# Minibinder mutations against a bacterial ABM domain-containing protein

Target sequence: MLAVVATIKVKPGMDKEFEAVARELVAKVNANEPGCALYALHHGEAAGTYVFLERYVDQAAAEAHRAADHFKTLGRKMGEYMDGRPELLRLREVE

Starting minibinder: NNLSPSERAEKLERTRKNAEVIEFFAEETGDEDVKELARLFKKYVNGEEMTEEERKRLKELAKDFSDFKVFREVLEELQ

Here is the predicted structure of the unmutated complex.
Amino acid sequence: MLAVVATIKVKPGMDKEFEAVARELVAKVNANEPGCALYALHHGEAAGTYVFLERYVDQAAAEAHRAADHFKTLGRKMGEYMDGRPELLRLREVE
Amino acid sequence: NNLSPSERAEKLERTRKNAEVIEFFAEETGDEDVKELARLFKKYVNGEEMTEEERKRLKELAKDFSDFKVFREVLEELQ
Repeated sequence: MLAVVATIKVKPGMDKEFEAVARELVAKVNANEPGCALYALHHGEAAGTYVFLERYVDQAAAEAHRAADHFKTLGRKMGEYMDGRPELLRLREVE
Repeated sequence: NNLSPSERAEKLERTRKNAEVIEFFAEETGDEDVKELARLFKKYVNGEEMTEEERKRLKELAKDFSDFKVFREVLEELQ
């Protein structure tokens, strides 16, 4: 499997707005992406920091996530609340 | 725009961060128009000289990103 760890800092005061859009994205991914084995939002250790934990069955599933209309639409909405570029780790599962 | 030097620097930094977020989504989705938007927007914010074609292109691309407050402001200024 493939994994992504996405760390996001949110603009001060925008946590509730970010979380609402992010929950909608999580729901859409879990409902519409059969190749996504894990997609969940977490609080980071620092205030205003959030972490998506993601797992995909293969590269095609990871690409399908990035191409999905719900990711494009809701990602844009989340982007207004982000305080800078997200940090990504892209990982391959050890067999 | 009668912002103090420190207020102008702060606004510029927020705007650069917004451009980086937009570039991130361009890279994730593979959208070359969004990459161009980020590049042209940076020229605009930095006060770099822009051709009429570049200003027109920035306005066209910014319409698709009116979800961001900064681009709604850009569209108003470029009218």

Every structure and outcome described here is a computational prediction, and none has been measured.

## N18Q and T29M

In the binder's first helix, N18 hydrogen-bonds to target K11, and T29 rests against target F71 and K72. How do longer side chains compare with the starting design, our first reference?

Prediction: The design ranks about level, so the reference stays. Q18 keeps the bond to K11 and also reaches the target backbone at G79, while M29 holds K72 but leaves F71. Binder D67 gains a salt bridge to target R76. These gains and losses may cancel.

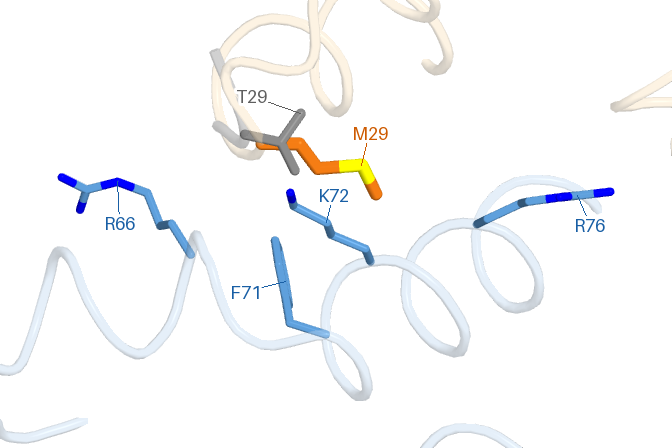
T29M near target F71 and K72, with the old side chain gray, the new one orange and target residues blue. In every panel, a dashed line is a polar contact in that particular model; the discussion ignores those that don't recur across predictions.

## F24K and E28Q

On the same helix, F24 lies against target R85, P86 and L88. E28 contacts target R66 and F71 and forms a salt bridge with R90. What happens with lysine and glutamine in their places?

Prediction: This design ranks far worse, with no reliable bound arrangement. Losing an aromatic ring, adding positive charge near target arginines and removing an acid could each contribute.

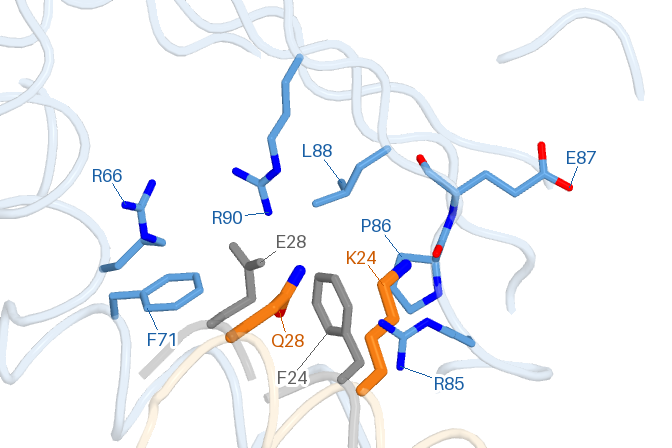
F24K and E28Q laid onto the reference pose, near target F71, R85, P86, L88 and R90.

## E20D and E28H

Binder E20, also in the first helix, only grazes target R85, whereas E28 pairs with target R90. What follows from a shorter acid at 20 and histidine at 28?

Prediction: The pair comes out behind. D20 still grazes R85. H28 keeps contact with target R66 and F71 but loses the salt bridge, and binder F25 slips off F71. The missing charge pair is a plausible cause, although neither mutation is tested alone.

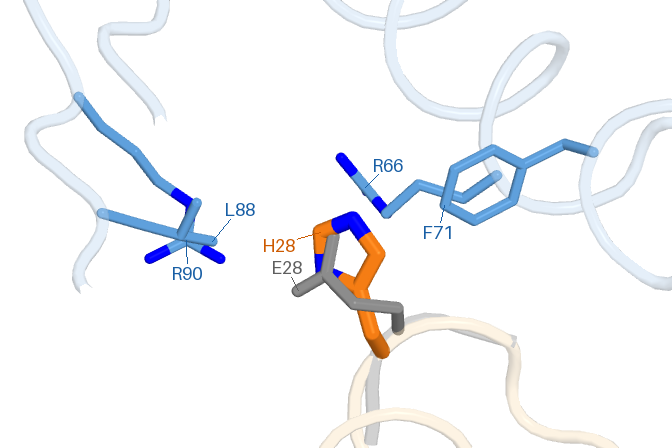
E28H among target R66, F71, L88 and R90.

## F24E

The ring of binder F24 covers target P86 and L88, next to the positively charged R85. Can glutamate take its place?

Prediction: The design falls far behind, and its placement on the target becomes uncertain. This single mutation shows that position 24 matters. Glutamate might attract R85, but it probably cannot replace the broad nonpolar surface that suits proline and leucine.

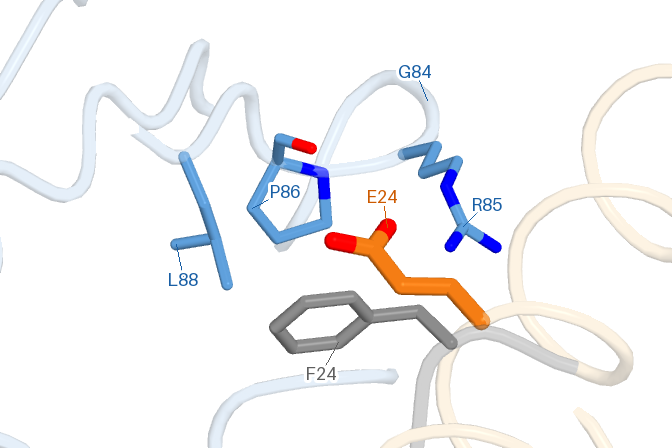
F24E laid onto the reference pose, beside target R85, P86 and L88.

## E20Q

Binder E20 makes only glancing contact with target R85. What does removing its charge while keeping its length do?

Prediction: The ranking is essentially unchanged, and the reference stays. Q20 brushes target G84 and R85, so the charge at this peripheral position seems dispensable.

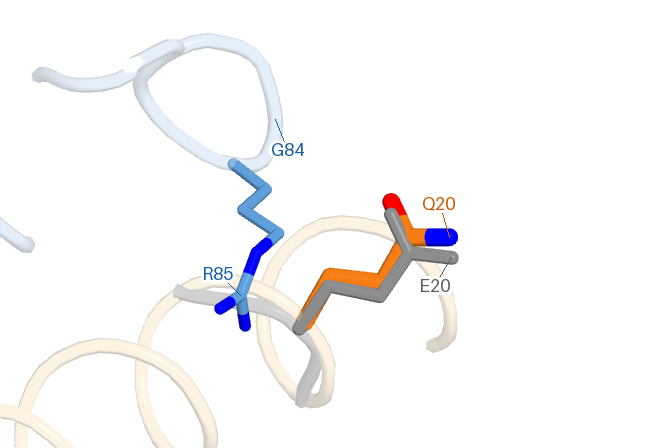
E20Q near target G84 and R85.

## E23Y

E23, in the binder's first helix, also just skims target R85. How does a tyrosine fare here?

Prediction: It ranks worse. Y23 likewise only skims R85, so the contacts do not explain the drop. Glutamate may offer a longer-range attraction to the arginine or support the helix better.

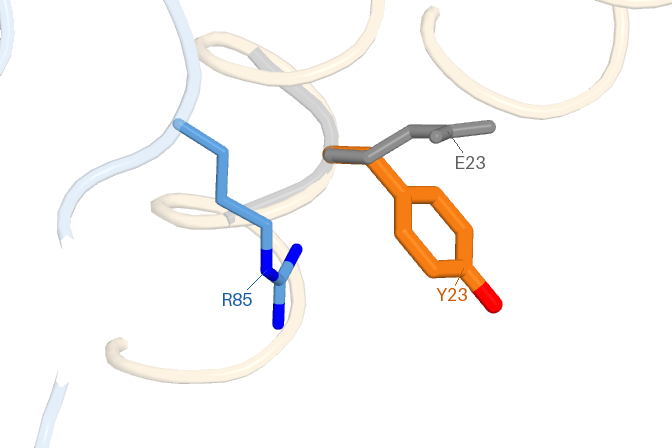
E23Y beside target R85.

## D67S

D67 sits in a binder loop, lightly touching target R76 and E80. What if it becomes a small, neutral serine?

Prediction: The design comes out about even and is not carried forward. S67 has no persistent contact with the target, which suggests that the aspartate contributes little.

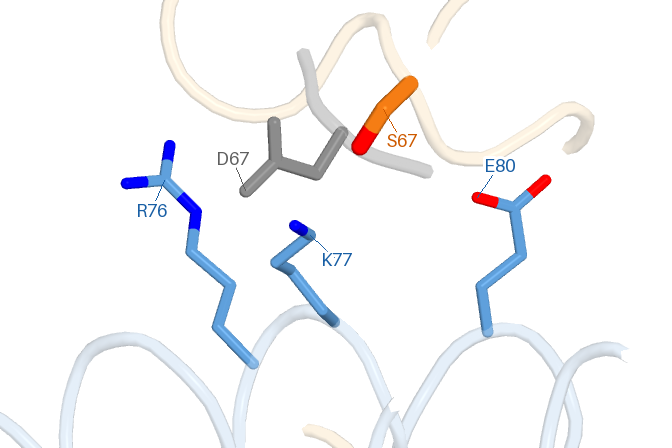
D67S near target R76, K77 and E80.

## V21S and T29E

In the binder's first helix, V21 nestles against target G79, M82 and G84, while T29 meets target F71 and K72. What do serine and glutamate do at these positions?

Prediction: The design ranks far worse, and no dependable pose emerges. Glycines let a nonpolar side chain approach the backbone closely, and serine may fill that space poorly. A charge next to F71 could also be costly, and the effects cannot be separated.

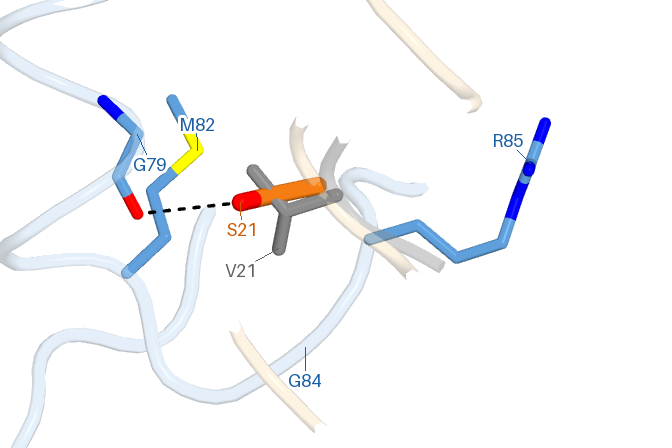
V21S beside target G79, M82 and G84.

## F24L and E27K

Binder F24 spans target R85, P86 and L88, and E27, a helical turn away, forms a salt bridge with R85. How does the design respond to a smaller hydrophobic residue and a reversed charge?

Prediction: It comes out far behind, without a trustworthy pose. Leucine may cover less of the patch, and lysine may repel R85. Because both change together, it remains open whether leucine alone would serve at 24.

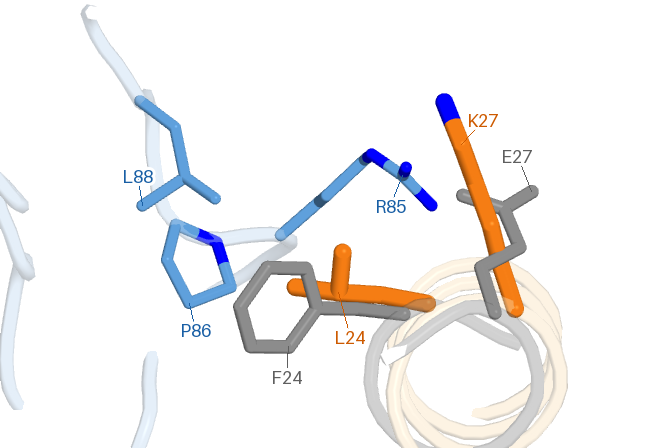
F24L and E27K laid onto the reference pose, near target R85, P86 and L88.

## F25L and D67E

F25, in the binder's first helix, presses against target F71, G75 and M82. Loop residue D67 lightly touches target R76 and E80. What comes of shrinking the former and lengthening the latter?

Prediction: The design ranks better and becomes the reference, carrying both mutations forward. E67 forms a salt bridge with R76, plausibly thanks to its extra reach. L25 only brushes target G75 and R76, and binder E28 loses contact with target R66. The new charge pair may outweigh the lost packing, or leucine may fit more easily, but neither mutation is isolated.

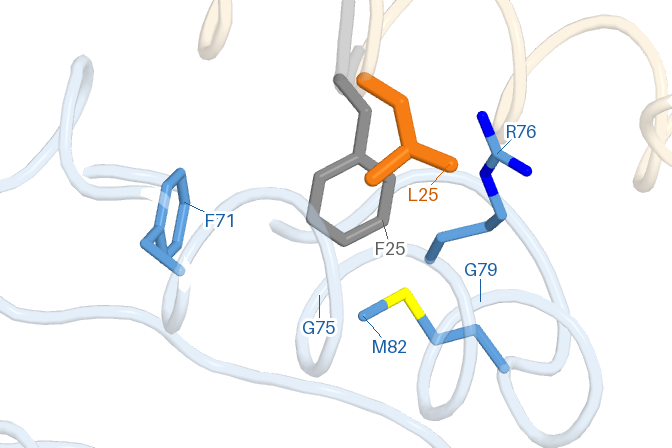
F25L among target F71, G75, R76 and M82.

## E28Y

In this reference, binder E28 touches target F71 and pairs with R90. Can an aromatic ring stand in for the acid?

Prediction: The design ranks worse. Y28 lies against target R66, F71 and L88, but the salt bridge to R90 disappears, as does the one between binder E67 and target R76. As with histidine, ring contacts apparently do not make up for the charge.

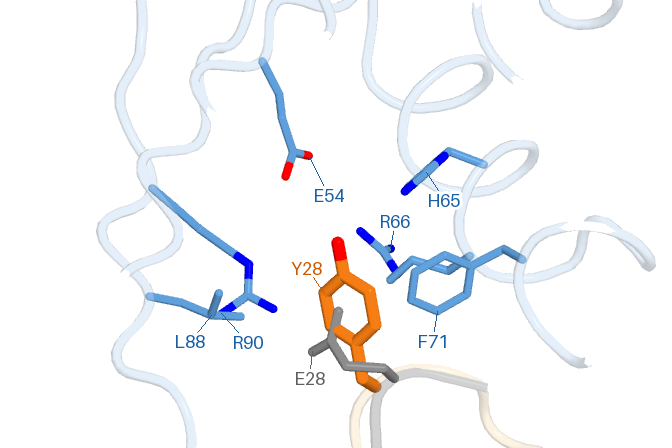
E28Y near target R66, F71, L88 and R90.

## L25R and F68I

Binder L25 brushes target G75 and R76, and loop residue F68 lies across target R76, G79 and E80. What is the effect of arginine at 25 and isoleucine at 68?

Prediction: Together they rank far worse. R25 hydrogen-bonds to the target backbone at F71 and K72 and contacts F71 and G75, while I68 retains only E80. The new bonds may not repay the cost of placing a positive charge near target K72 and R76. The missing ring at 68 could also account for the drop.

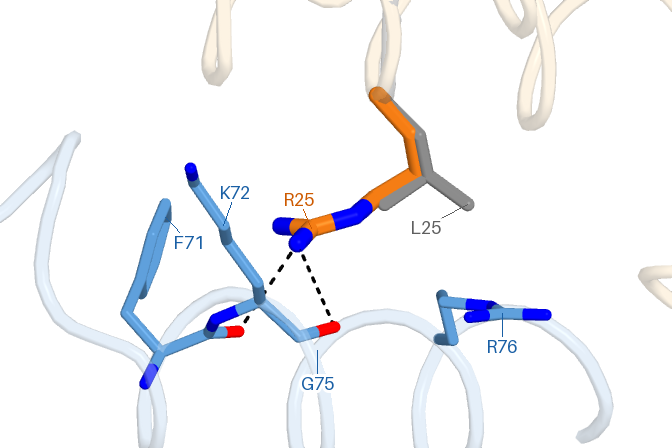
L25R near target F71, K72, G75 and R76.

## D31E and V45I

Neither D31, in the loop after the binder's first helix, nor V45, in its second helix, has lasting contact with the target. What does one more carbon on each do?

Prediction: This design comes out ahead and is the new reference. E31 now rests against target K72, where an acid suits the positive surroundings, although no salt bridge appears. I45 stays off the target and might improve the binder's own packing. Either could be responsible, and the gain comes even though binder E67 loses its salt bridge to target R76.

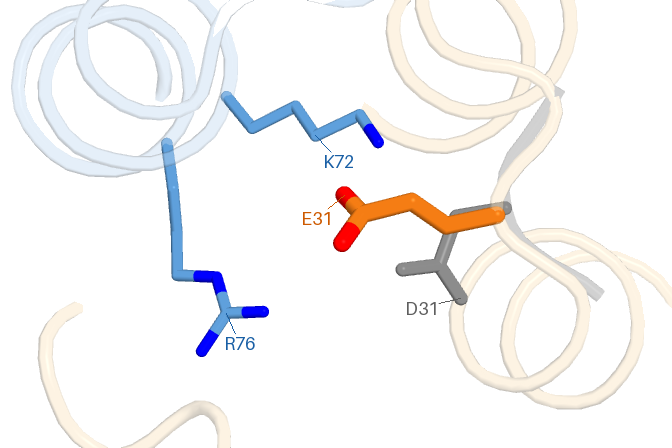
D31E near target K72 and R76.

## E76K

Binder E76, in the fourth helix, makes no regular contact with the target. Does reversing its charge matter?

Prediction: The ranking hardly moves, and the reference is kept. Binder K76 also stays clear of the target, which probably explains why either charge is tolerated.

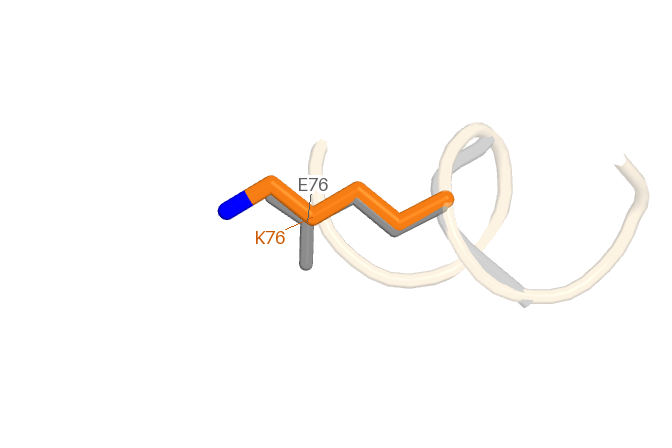
E76K, with no target residue close enough to draw.

## D64E

D64, in the binder's third helix, hydrogen-bonds through its backbone to target R76. What changes with a longer acid?

Prediction: The design ranks about the same and is set aside. E64 no longer holds a consistent target contact, while binder K69 gains packing against target E80. The backbone bond seems either minor or offset by this gain.

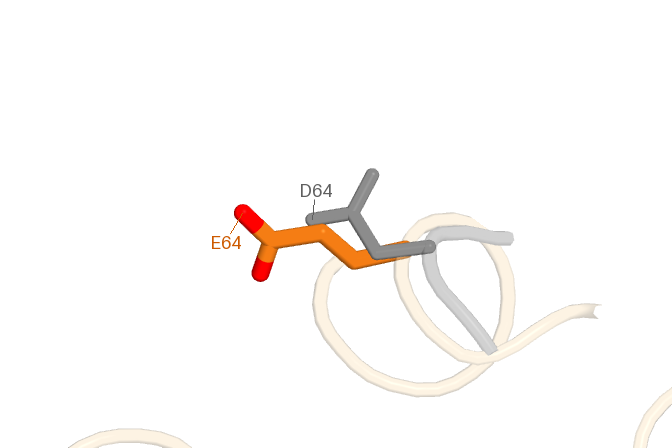
D64E, with no target residue near enough to be shown.

## V34T

V34, in the binder's second helix, has no stable contact with the target. How does threonine, similar in shape but polar, compare?

Prediction: It ranks better and becomes the reference. T34 remains off the target, but other contacts shift. Binder L25 settles against target R76, and binder E67 regains its salt bridge to R76 and touches target K77. Binder F68 leaves R76. The benefit is probably indirect, perhaps a small adjustment in how the helices and loop sit.

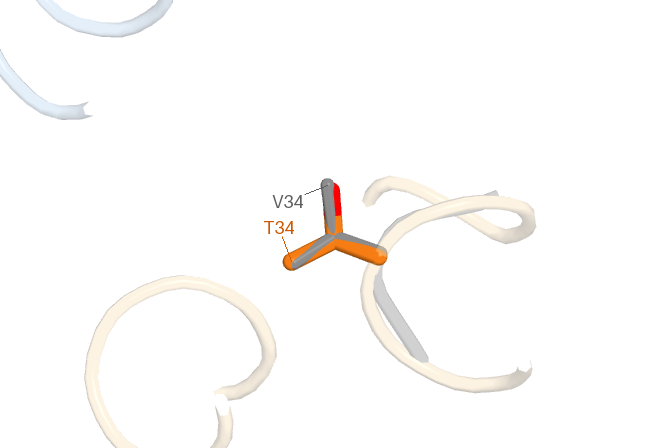
V34T, with no target residue within drawing range.

## F65Y and E67L

In the binder loop, F65 leans on target R76, while E67 contacts target R76 and K77 and forms a salt bridge with R76. What happens when 65 gains a hydroxyl and 67 becomes leucine?

Prediction: The design lands far behind. Y65 still meets R76, but L67 keeps only K77. Binder F68 returns to R76, while binder L25 loses that contact and K69 stops packing against target E80. Leucine may suit these basic residues poorly. However, serine at 67 was tolerated in the starting design, and E31 and I45 ranked better without the bridge, so Y65 may share the blame.

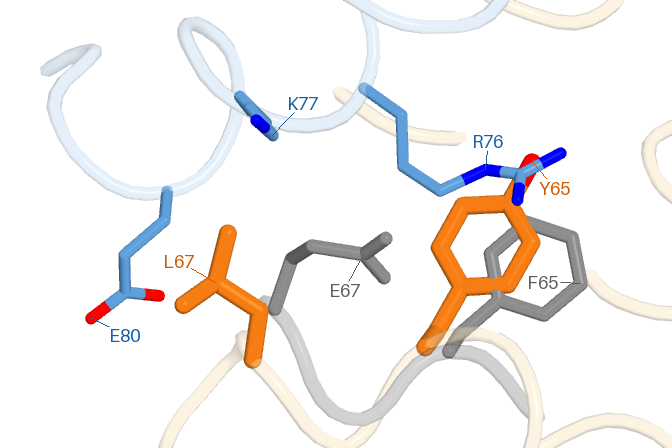
F65Y and E67L near target R76, K77 and E80.

## F68L

Binder F68 now lies on target G79 and E80. Can leucine do the same job?

Prediction: The design ranks far worse. L68 touches only E80, and binder L25 and E67 both lose hold of target R76, salt bridge included. Isoleucine also failed to reach G79, suggesting that the flat ring fits over this glycine and helps position the loop.

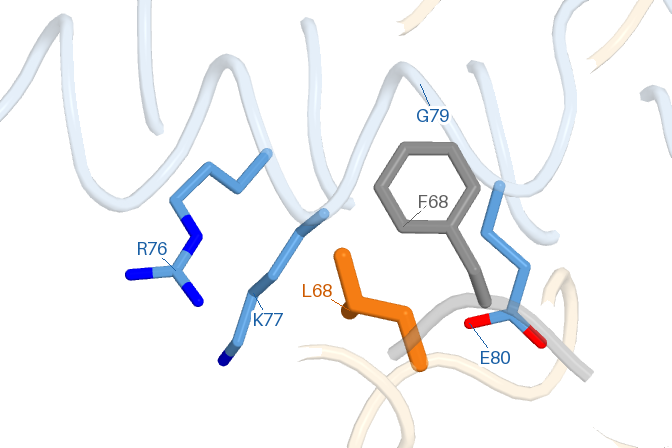
F68L near target R76, K77, G79 and E80.

## E28Y with E31, T34 and I45 present

Binder E28 now contacts target R66 and F71 and still pairs with R90. How does tyrosine fare in this background?

Prediction: It comes out far behind. Y28 again meets target R66, F71 and L88 without the salt bridge. Binder L25 loses target G75 and R76, and binder E67 loses target K77. The ring seems both to forfeit a useful charge and to disturb other contacts.

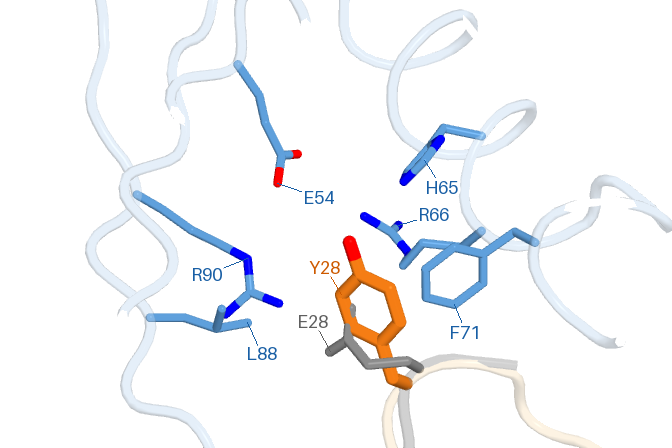
E28Y among target R66, F71, L88 and R90.

## What this target wants from a binder

The best design carries F25L, D31E, V34T, V45I and D67E. It ranks far better than the start, and its interface is predicted with confidence.

Final sequence: NNLSPSERAEKLERTRKNAEVIEFLAEETGEEDTKELARLFKKYINGEEMTEEERKRLKELAKDFSEFKVFREVLEELQ

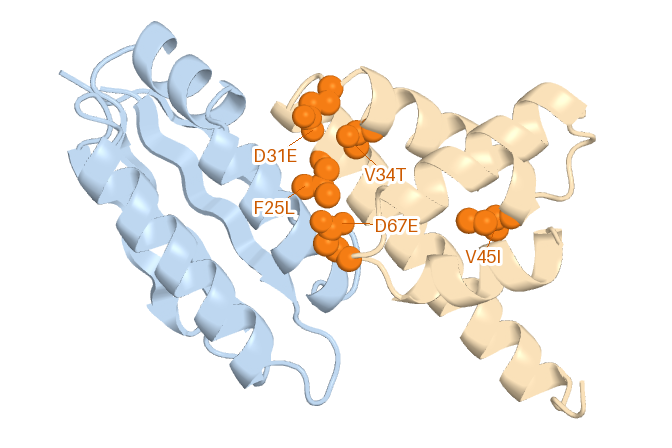
The final complex, with the target pale blue, the binder pale orange and side chains that differ from the start as orange spheres.

The predictions favor a binder helix with a nonpolar center: V21 against target G79, M82 and G84, F24 over target P86 and L88, and L25 against target G75 and R76. Of these, F24 has the most direct support.

Around that center, they favor acids facing the target's basic residues, most clearly E28 opposite R90. The best design also places E27 by target R85, E31 by K72 and E67 by R76, though none is tested alone. Binder K17 pairs with target D83, N18 bonds to target K11, and T29 rests on target F71 and K72.

In the binder loop, the predictions favor keeping F68 over target G79 and E80, with F65 against R76. Threonine is preferred to valine at 34 despite lying off the interface, while the mutations tried singly at 20, 64 and 76 make little difference.

The predictions argue against a charge at 24, a ring at 28, tyrosine at 23 and a smaller aliphatic residue at 68. Serine at 21, positive charges at 25 or 27, and leucine at 67 also look risky, although each appears only alongside another mutation.